Client: The target is a gamma-glutamylcyclotransferase AIG2-like domain-containing protein from Pseudoalteromonas. Its sequence is: MTVYFNLAYGSNMSSNRLLARLPKAKRIGVAMVEGYKLAYHKKGFDDSGKCDAYYTGDKNDILLGVLYQITAEEKAILDQIEGPRYSICNLTVKHESGEHFDAYCYVANTLDHSLLPYDWYLQHVIAGAKEAQLPEHYVTKICQQVTQVDPDSERSQREFLIHKK

The starting binder is a nanobody of 120 residues: QVQLVESGGGMVQPGGSLRLSCAASGFTFSDYEMSWVRRAPGKGPEWVSDIGIGGVHIYYADSVKGRFTISRDNAKNTLYLQMNSLKPEDTALYYCVKVEYINGIKKESWGQGTQVTVSS

Folding the sequences together gives this model.
């Protein structure tokens, strides 16, 4: 069976959403990659900023995420969900155990640096980062990201309810 | 009860070195990321460094990169900070900190701190 390792660094860090769509996904744990940083400049179809794994080449820049093992069928589903404004980026990530994994992540191919993420979208990223127990400094930086209010109030209410179980 | 006890502080001249230790008890040390945080006179807390559970995922504040080295010995329940090329601006009370998130709520445990003074 062919498997893939996906680094979930944005709204999919939370297992609630990921496992609902990808029931065979296996959480491998927290992993890091040097030379990348979390950004919010991917142009979403809803006119907001979405997460990007932004390549800087600076060894001092660190991206953290949760590594998931998924099937080829599950990867096809995830490719559809992520949509045409993301591309596949293959990269080597370093797991908490010290083991290196040949993984992939979704990187923005359509950028707009003027857009801010919606407040509910950032809450998905924050919730995932806290669930993964990412370092407090990293979680704090995510919390400090400036956001905008979603003009679609029904979507906003629906998205915030995911965190109020 | 979580206890974190720092030691190894003291007075050194600029360019000197110190090695801080933090003895941990009251929890399974190897299950938690650990941090060093410092508080200079008249200033709020400044994050210094984080280390992951396996001692592999290591992060530093820009102000200390290349001079400080964080490490842990999970068998001895001890966190370390090797401080080299010390500068007067490194003068601070250094704390060992355990931070975790429980149901989205931040929980912090701090030691009493150990004083580092860098002066000629």
């Amino acid at each position: 069976m062919t498997v893939y390792f996906n680094l979930a660094y944005g709204s999919n860090m939370s297992s609630n959403r990921l496992l609902a769509r990808l029931p065979k996904a296996k959480r491998i744990g927290v992993a890091m990659v040097e030379g990348y940083k979390l950004a919010y400049h991917k142009k979403g179809f809803d006119d907001s900023g979405k997460c990007d794994a932004y390549y800087t080449g600076d060894k001092n820049d660190i991206l953290l995420g949760v590594l998931y093992q998924i099937t080829a069928e599950e990867k096809a589903i995830l490719d559809q969900i992520e949509g045409p404004r993301y591309s596949i980026c293959n990269l080597t990530v370093k797991h908490e155990s010290g083991e290196h994994f040949d993984a992939y992540c979704y990187v923005a191919n359509t950028l707009d640096h003027s857009l801010l993420p919606y407040d509910w979208y950032l809450q998905h990223v924050i919730a995932g980062a806290k669930e993964a127990q990412l370092p407090e400094h990293y979680v704090t930086k995510i919390c400090q990201q400036v956001t905008q209010v979603d003009p679609d109030s029904e979507r906003s209410q629906r998205e915030f309810l995911i965190h109020k179980k | 009860q979580v206890q974190l006890v720092e030691s190894g502080g003291g007075m050194v001249q600029p360019g000197g070195s110190l090695r801080l230790s933090c003895a941990a008890s009251g929890f399974t040390f190897s299950d938690y990321e650990m941090s060093w945080v410092r508080r200079a006179p008249g200033k709020g807390p400044e994050w210094v460094s984080d280390i992951g559970i396996g001692g592999v995922h290591i992060y530093y504040a820009d102000s200390v990169k290349g001079r400080f080295t964080i490490s842990r010995d999970n068998a001895k329940n001890t966190l370390y900070l090797q401080m080299n090329s010390l500068k007067p601006e490194d003068t601070a009370l250094y704390y060992c900190v355990k931070v975790e998130y429980i149901n989205g709520i931040k929980k912090e445990s701090w030691g009493q701190g150990t004083q580092v003074t860098v002066s000629s």

What site does it sit on?

Consultant: On one side, target strands present the hydrophobic Val30, Met32, Ile62 and Leu64, near a loop carrying Glu96. On the other, two target helices carry Lys130 and Glu136, joined by a loop from Gln133 to Pro135. The binder's CDR2 mostly faces the strands, and CDR3 the helices. All structures and effects on binding here are computed, not measured.

Client: Start with Y59P. The binder's Tyr59, in CDR2, rests against the target's Ile62, Leu64 and Pro135. Is predicted binding up, down or flat?

Consultant: Down, so the starting design remains the baseline. The variant has no reliable pose from which to read contacts. Proline probably covers less of that hydrophobic patch, and its ring may also distort the binder's backbone.

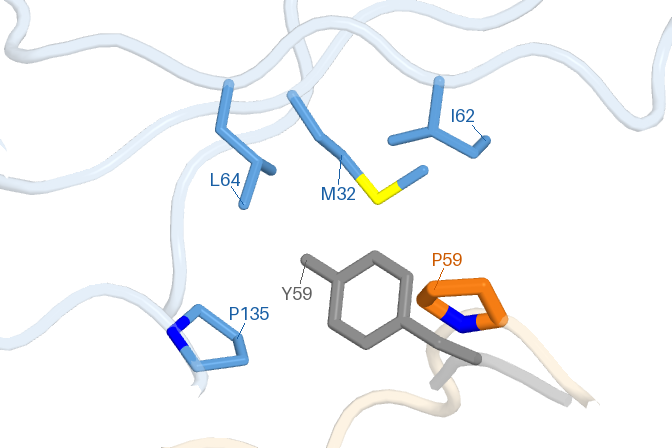
Y59P laid onto the baseline pose, with the old side chain gray, the new one orange, and target Met32, Ile62, Leu64 and Pro135 blue. Throughout, dashed lines are the polar contacts of just the one model drawn; the text goes by what most predictions agree on, which may be fewer bonds.

Client: Give me a call on V56S, where the CDR2 valine touches the target's Lys94 and Gly98: keep, cut or indifferent?

Consultant: Cut; predicted binding worsens sharply, and the binder's placement becomes uncertain. Serine is smaller and more polar, so the likely cost is the nonpolar packing that valine supplies.

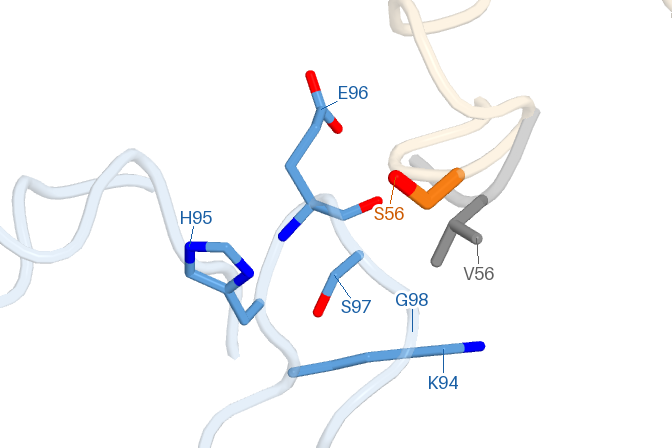
V56S laid onto the baseline pose, beside the target stretch from Lys94 to Gly98.

Client: In CDR3, Tyr101 lies against the target's Lys130 and Val139, and its backbone hydrogen-bonds to Gln133. Is the Y101L variant expected to retain less affinity than the baseline?

Consultant: Yes, far less, and no convincing pose emerges. Leucine is hydrophobic and has the same backbone groups, which suggests that the reach or flat shape of tyrosine matters.

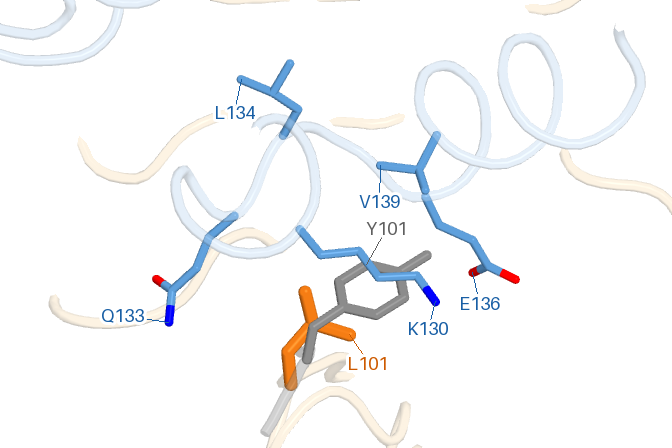
Y101L with target Lys130, Gln133, Glu136 and Val139.

Client: G52R/I53Y/Y59I is all in CDR2. Gly52 grazes the target's Glu96, Ile53 meets Glu96 through packing and a backbone hydrogen bond, and Tyr59 covers the hydrophobic patch. Up, down or flat?

Consultant: Far down in predicted binding, with no dependable contacts to inspect. Two bulky newcomers side by side may crowd the loop, but the three mutations arrive together and none can take the blame alone.

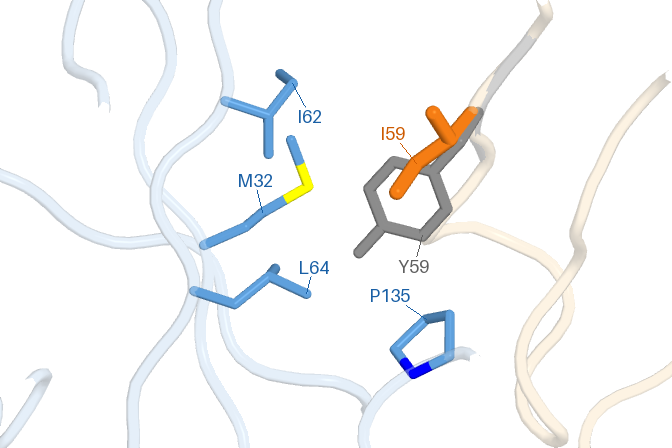
The Y59I mutation of this variant laid onto the baseline pose, near target Met32, Ile62, Leu64 and Pro135.

Client: Y101Q replaces the binder ring that lies on the target's Lys130 and Val139 with an amide. Keep, cut or indifferent?

Consultant: Cut; modelled binding is much worse, and the pose is unresolved. Glutamine can form hydrogen bonds, but it presumably lacks the broad face needed to cover valine and the hydrocarbon part of lysine.

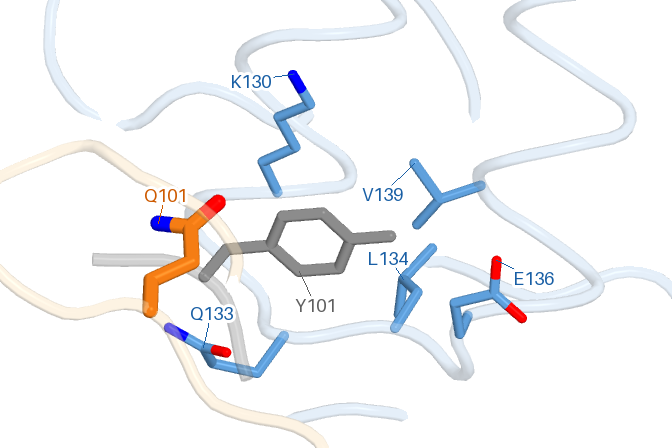
Y101Q laid onto the baseline pose, among target Lys130, Gln133, Glu136 and Val139.

Client: Now I53R. The binder's Ile53 leans on the target's Glu96 and hydrogen-bonds to it through the backbone. Does this variant retain less predicted affinity?

Consultant: No, it holds more, and I53R enters the baseline. Arg53 trades those contacts for a salt bridge with Glu96. A long, positive side chain is plausibly a better partner for that carboxylate than a hydrocarbon is.

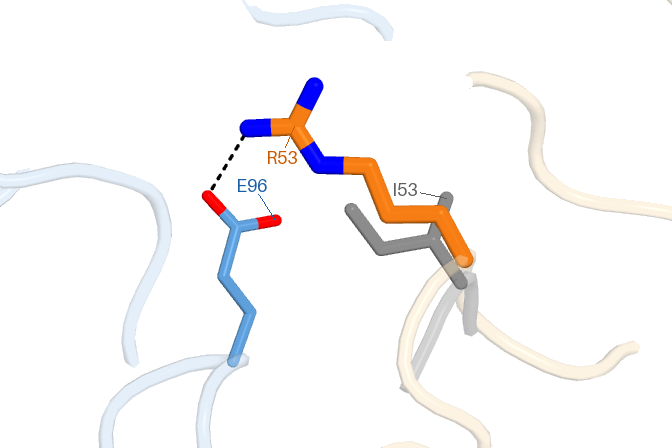
I53R beside target Glu96.

Client: E33D/E108D shortens two binder acids. Glu33 in CDR1 touches the target's Pro135, and Glu108 in CDR3 sits near the like-charged target Glu136. Is binding up, down or flat?

Consultant: Predicted to be down a long way, without a trustworthy pose. Both negative charges remain, now held closer to the backbone. That might sacrifice the proline contact without relieving any repulsion, though the two effects cannot be separated.

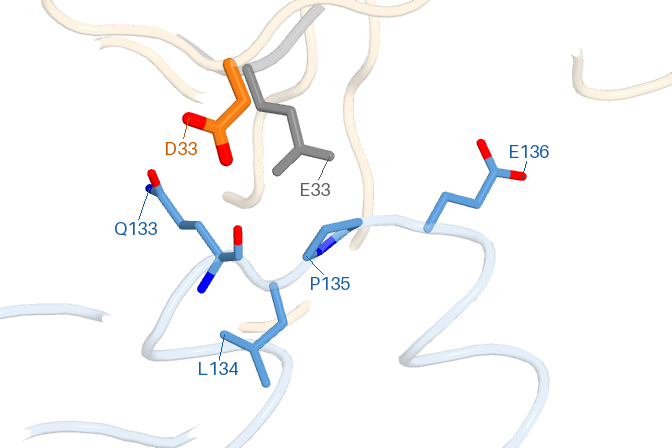
E33D with target Gln133, Leu134, Pro135 and Glu136.

Client: What is your call on Y59R? In this baseline, the binder's Tyr59 contacts the target's Ile62, Leu64, Pro135 and His137.

Consultant: Cut; computed binding falls steeply, and the binder finds no clear position. A charged group is probably a poor match for this largely nonpolar patch. Arginine's usefulness opposite an acid does not carry over to other surfaces.

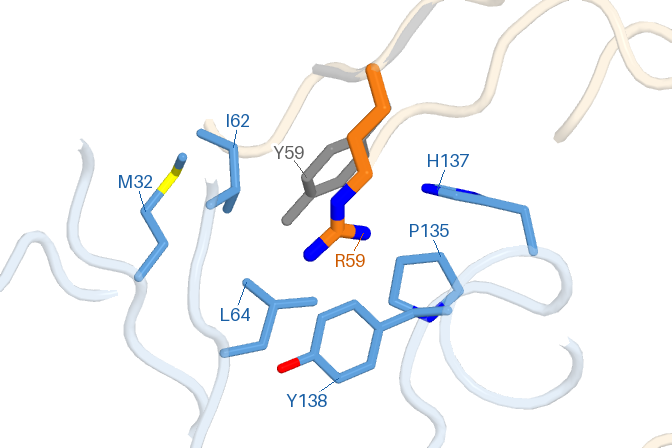
Y59R laid onto the baseline pose, near target Ile62, Leu64, Pro135 and His137.

Client: E33N puts a neutral amide in place of the binder glutamate that touches the target's Pro135. Is less affinity expected than for the baseline?

Consultant: No, more, so E33N is carried forward with I53R. Asn33 hydrogen-bonds to the backbone of the target's Gln133, and the binder's Val56 picks up contact with target Glu96. Asparagine can donate a hydrogen bond, which charged glutamate and aspartate cannot, and that may explain the gain. Shedding a negative charge near an acidic stretch could also help.

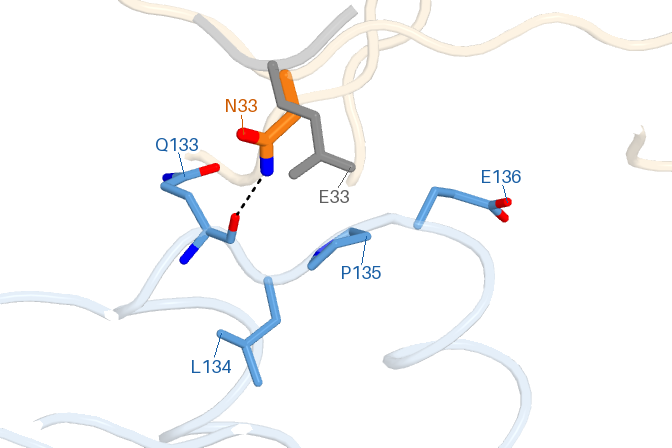
E33N beside the target stretch from Gln133 to Glu136.

Client: Consider H57E/E100S/K106H. The binder's His57 sits on target Val30, Ala31, Met32 and Glu96 and hydrogen-bonds to the Lys94 backbone. In CDR3, Glu100 just brushes target Gln133, and Lys106 forms a salt bridge with target Glu136. Up, down or flat?

Consultant: Heavily down, by prediction, and the new contacts are unknown. Glu57 would bring an acid close to the target's Glu96, while a mostly neutral His106 would be a poor salt-bridge partner. Either could hurt, and a share from E100S cannot be excluded.

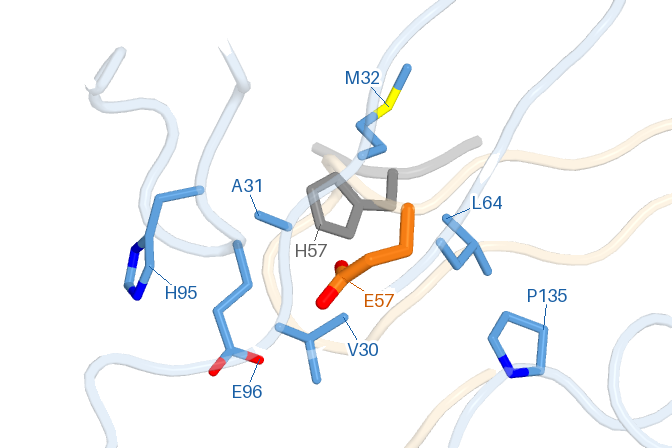
H57E with target Val30, Ala31, Met32, His95 and Glu96.

Client: N33S/H57F/K106R changes the binder's hydrogen-bond partner for target Gln133, its ring on the strands around target Met32, and its salt-bridge partner for target Glu136. Keep, cut or indifferent?

Consultant: Cut; predicted binding worsens greatly, leaving no well-defined pose. Each mutation looks mild, but serine may fall short of the target backbone, arginine places its charge differently, and phenylalanine gives up histidine's hydrogen bonding. This variant cannot tell us which matters.

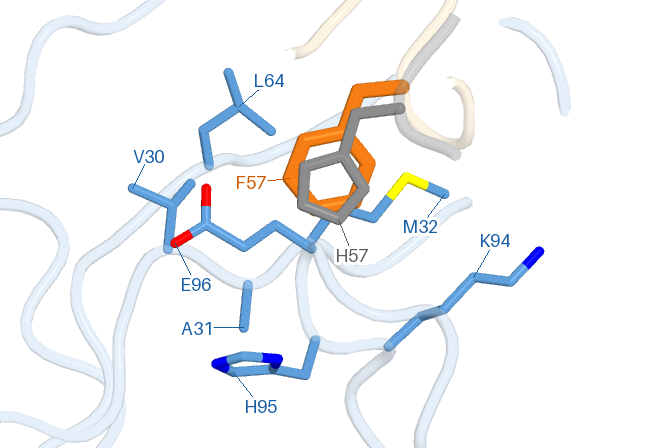
H57F with target Val30, Met32, Leu64, Lys94 and Glu96.

Client: Y101M swaps the binder tyrosine on target Lys130 and Val139 for a flexible hydrophobic chain. Does it retain less modelled affinity?

Consultant: Yes, much less, and its placement is unreliable. Leucine, glutamine and methionine all lose heavily as single mutations here, so I infer that this spot favors tyrosine's rigid ring, perhaps with its hydroxyl.

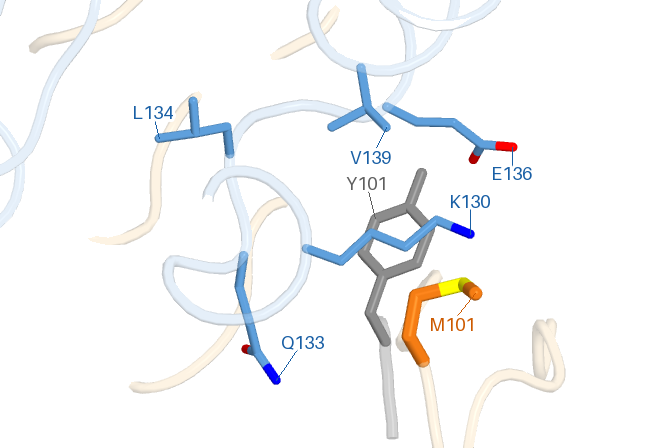
Y101M among target Lys130, Gln133, Glu136 and Val139.

Client: Take H57F/G104Q. The binder's His57 contacts target Val30, Ala31, Met32, Glu96 and the Lys94 backbone, while Gly104 in CDR3 makes a backbone hydrogen bond to target Lys130. Is predicted binding up, down or flat?

Consultant: Up, and both mutations join the baseline. Phe57 loses the hydrogen bond but keeps the packing and extends it to the target's Leu64 and His95. Gln104 preserves the backbone bond, adds a hydrogen bond to the backbone of target Ala127, and lies against Ala127 and Lys130. The binder's Val56 lets go of target Gly98.

Fuller coverage of both strands and helix probably accounts for the gain, though neither mutation is isolated. Phe57 is evidently acceptable here, which hints that the earlier loss involves N33S, K106R or that particular combination.

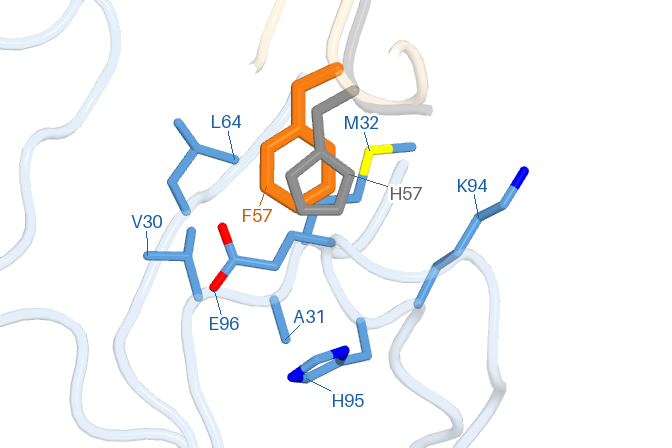
H57F beside target Val30, Ala31, Met32, Leu64, His95 and Glu96.

Client: Give me a call on N33G/D50L/Y101W. The binder's Asn33 bonds to the target's Gln133 backbone. Its Asp50 touches target Pro135 and hydrogen-bonds to the His137 backbone, and its Tyr101 meets target Lys130, Val139 and Gln133.

Consultant: Cut; expected binding is far worse, although there is a pose to read. Trp101 keeps tyrosine's contacts and adds packing with target Gln133 and Glu136. The binder's Val56, Phe57 and Tyr59 also gain contact with target Gly98, Lys94 and His137, respectively.

However, Gly33 makes no lasting contact, and Leu50 keeps only Pro135. The lost hydrogen bonds may outweigh the extra packing, or tryptophan may itself fit poorly. Touching more of the target does not guarantee a better design.

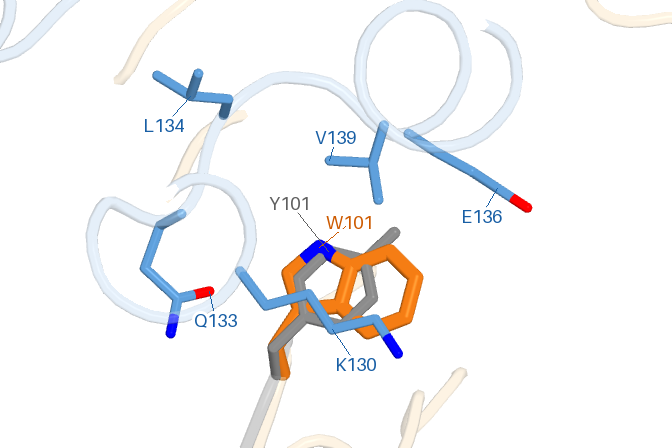
Y101W with target Lys130, Gln133, Glu136 and Val139.

Client: In R53K/G54M/Y59I, the binder's Arg53 starts with a salt bridge to target Glu96, its Gly54 hardly reaches that residue, and its Tyr59 covers target Ile62, Leu64 and Pro135. Does the variant retain less predicted affinity than the baseline?

Consultant: No, it holds more and becomes the baseline. Lys53 only skims Glu96, and Ile59 keeps just Ile62. Met54, however, settles against the target's Glu96 and Ser97, and the binder's Val56 regains target Gly98. The new packing on that loop may outweigh the losses, but the contacts do not fully explain the gain, and no single mutation can be credited.

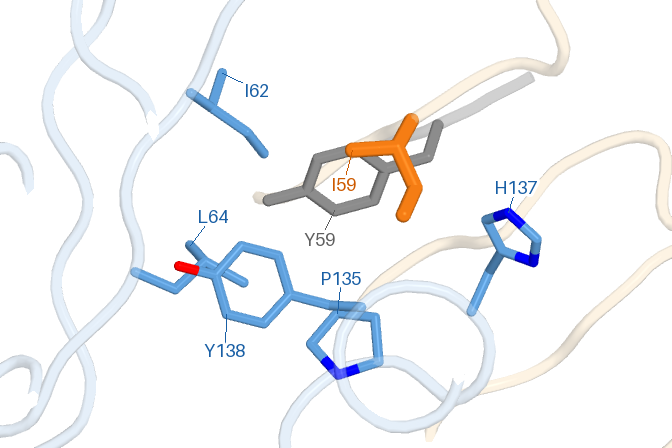
Y59I with target Ile62, Leu64, Pro135, His137 and Tyr138.

Client: Which design is best overall?

Consultant: That one, predicted to bind far better than the start. It carries E33N/I53K/G54M/H57F/Y59I/G104Q, and its modelled interface is confident. Its sequence is: QVQLVESGGGMVQPGGSLRLSCAASGFTFSDYNMSWVRRAPGKGPEWVSDIGKMGVFIIYADSVKGRFTISRDNAKNTLYLQMNSLKPEDTALYYCVKVEYINQIKKESWGQGTQVTVSS

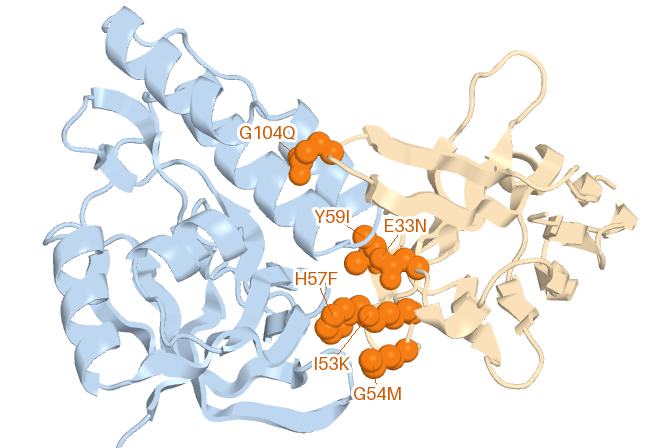
The whole final complex, with the target pale blue, the binder pale orange and the side chains that differ from the start as orange spheres.

Client: So what does this target want from a binder?

Consultant: On the strand side, the predictions favor nonpolar packing from CDR2: a ring at 57 over target Val30, Ala31 and Met32, valine at 56, and tyrosine or isoleucine at 59. The target's Glu96 loop can be engaged by arginine at binder position 53 or, in the best combination, by methionine at 54 beside Lys53.

On the helical side, they favor the binder's Tyr101 against target Lys130 and Val139, along with polar side chains that reach the target's backbone. The binder's Asn33 bonds to Gln133, its Asp50 to Glu136 and His137, and its Gln104 to Ala127. The best design also keeps Lys106 and Val99 against target Glu136, and framework Trp47 against target His137.

Single mutations argue against serine at binder position 56, proline or arginine at 59, and nonaromatic replacements at 101. An acid at 57, replacing Lys106, and removing the hydrogen bonds at 33 and 50 also look unfavorable, but those predictions come only from combined mutations and are less certain.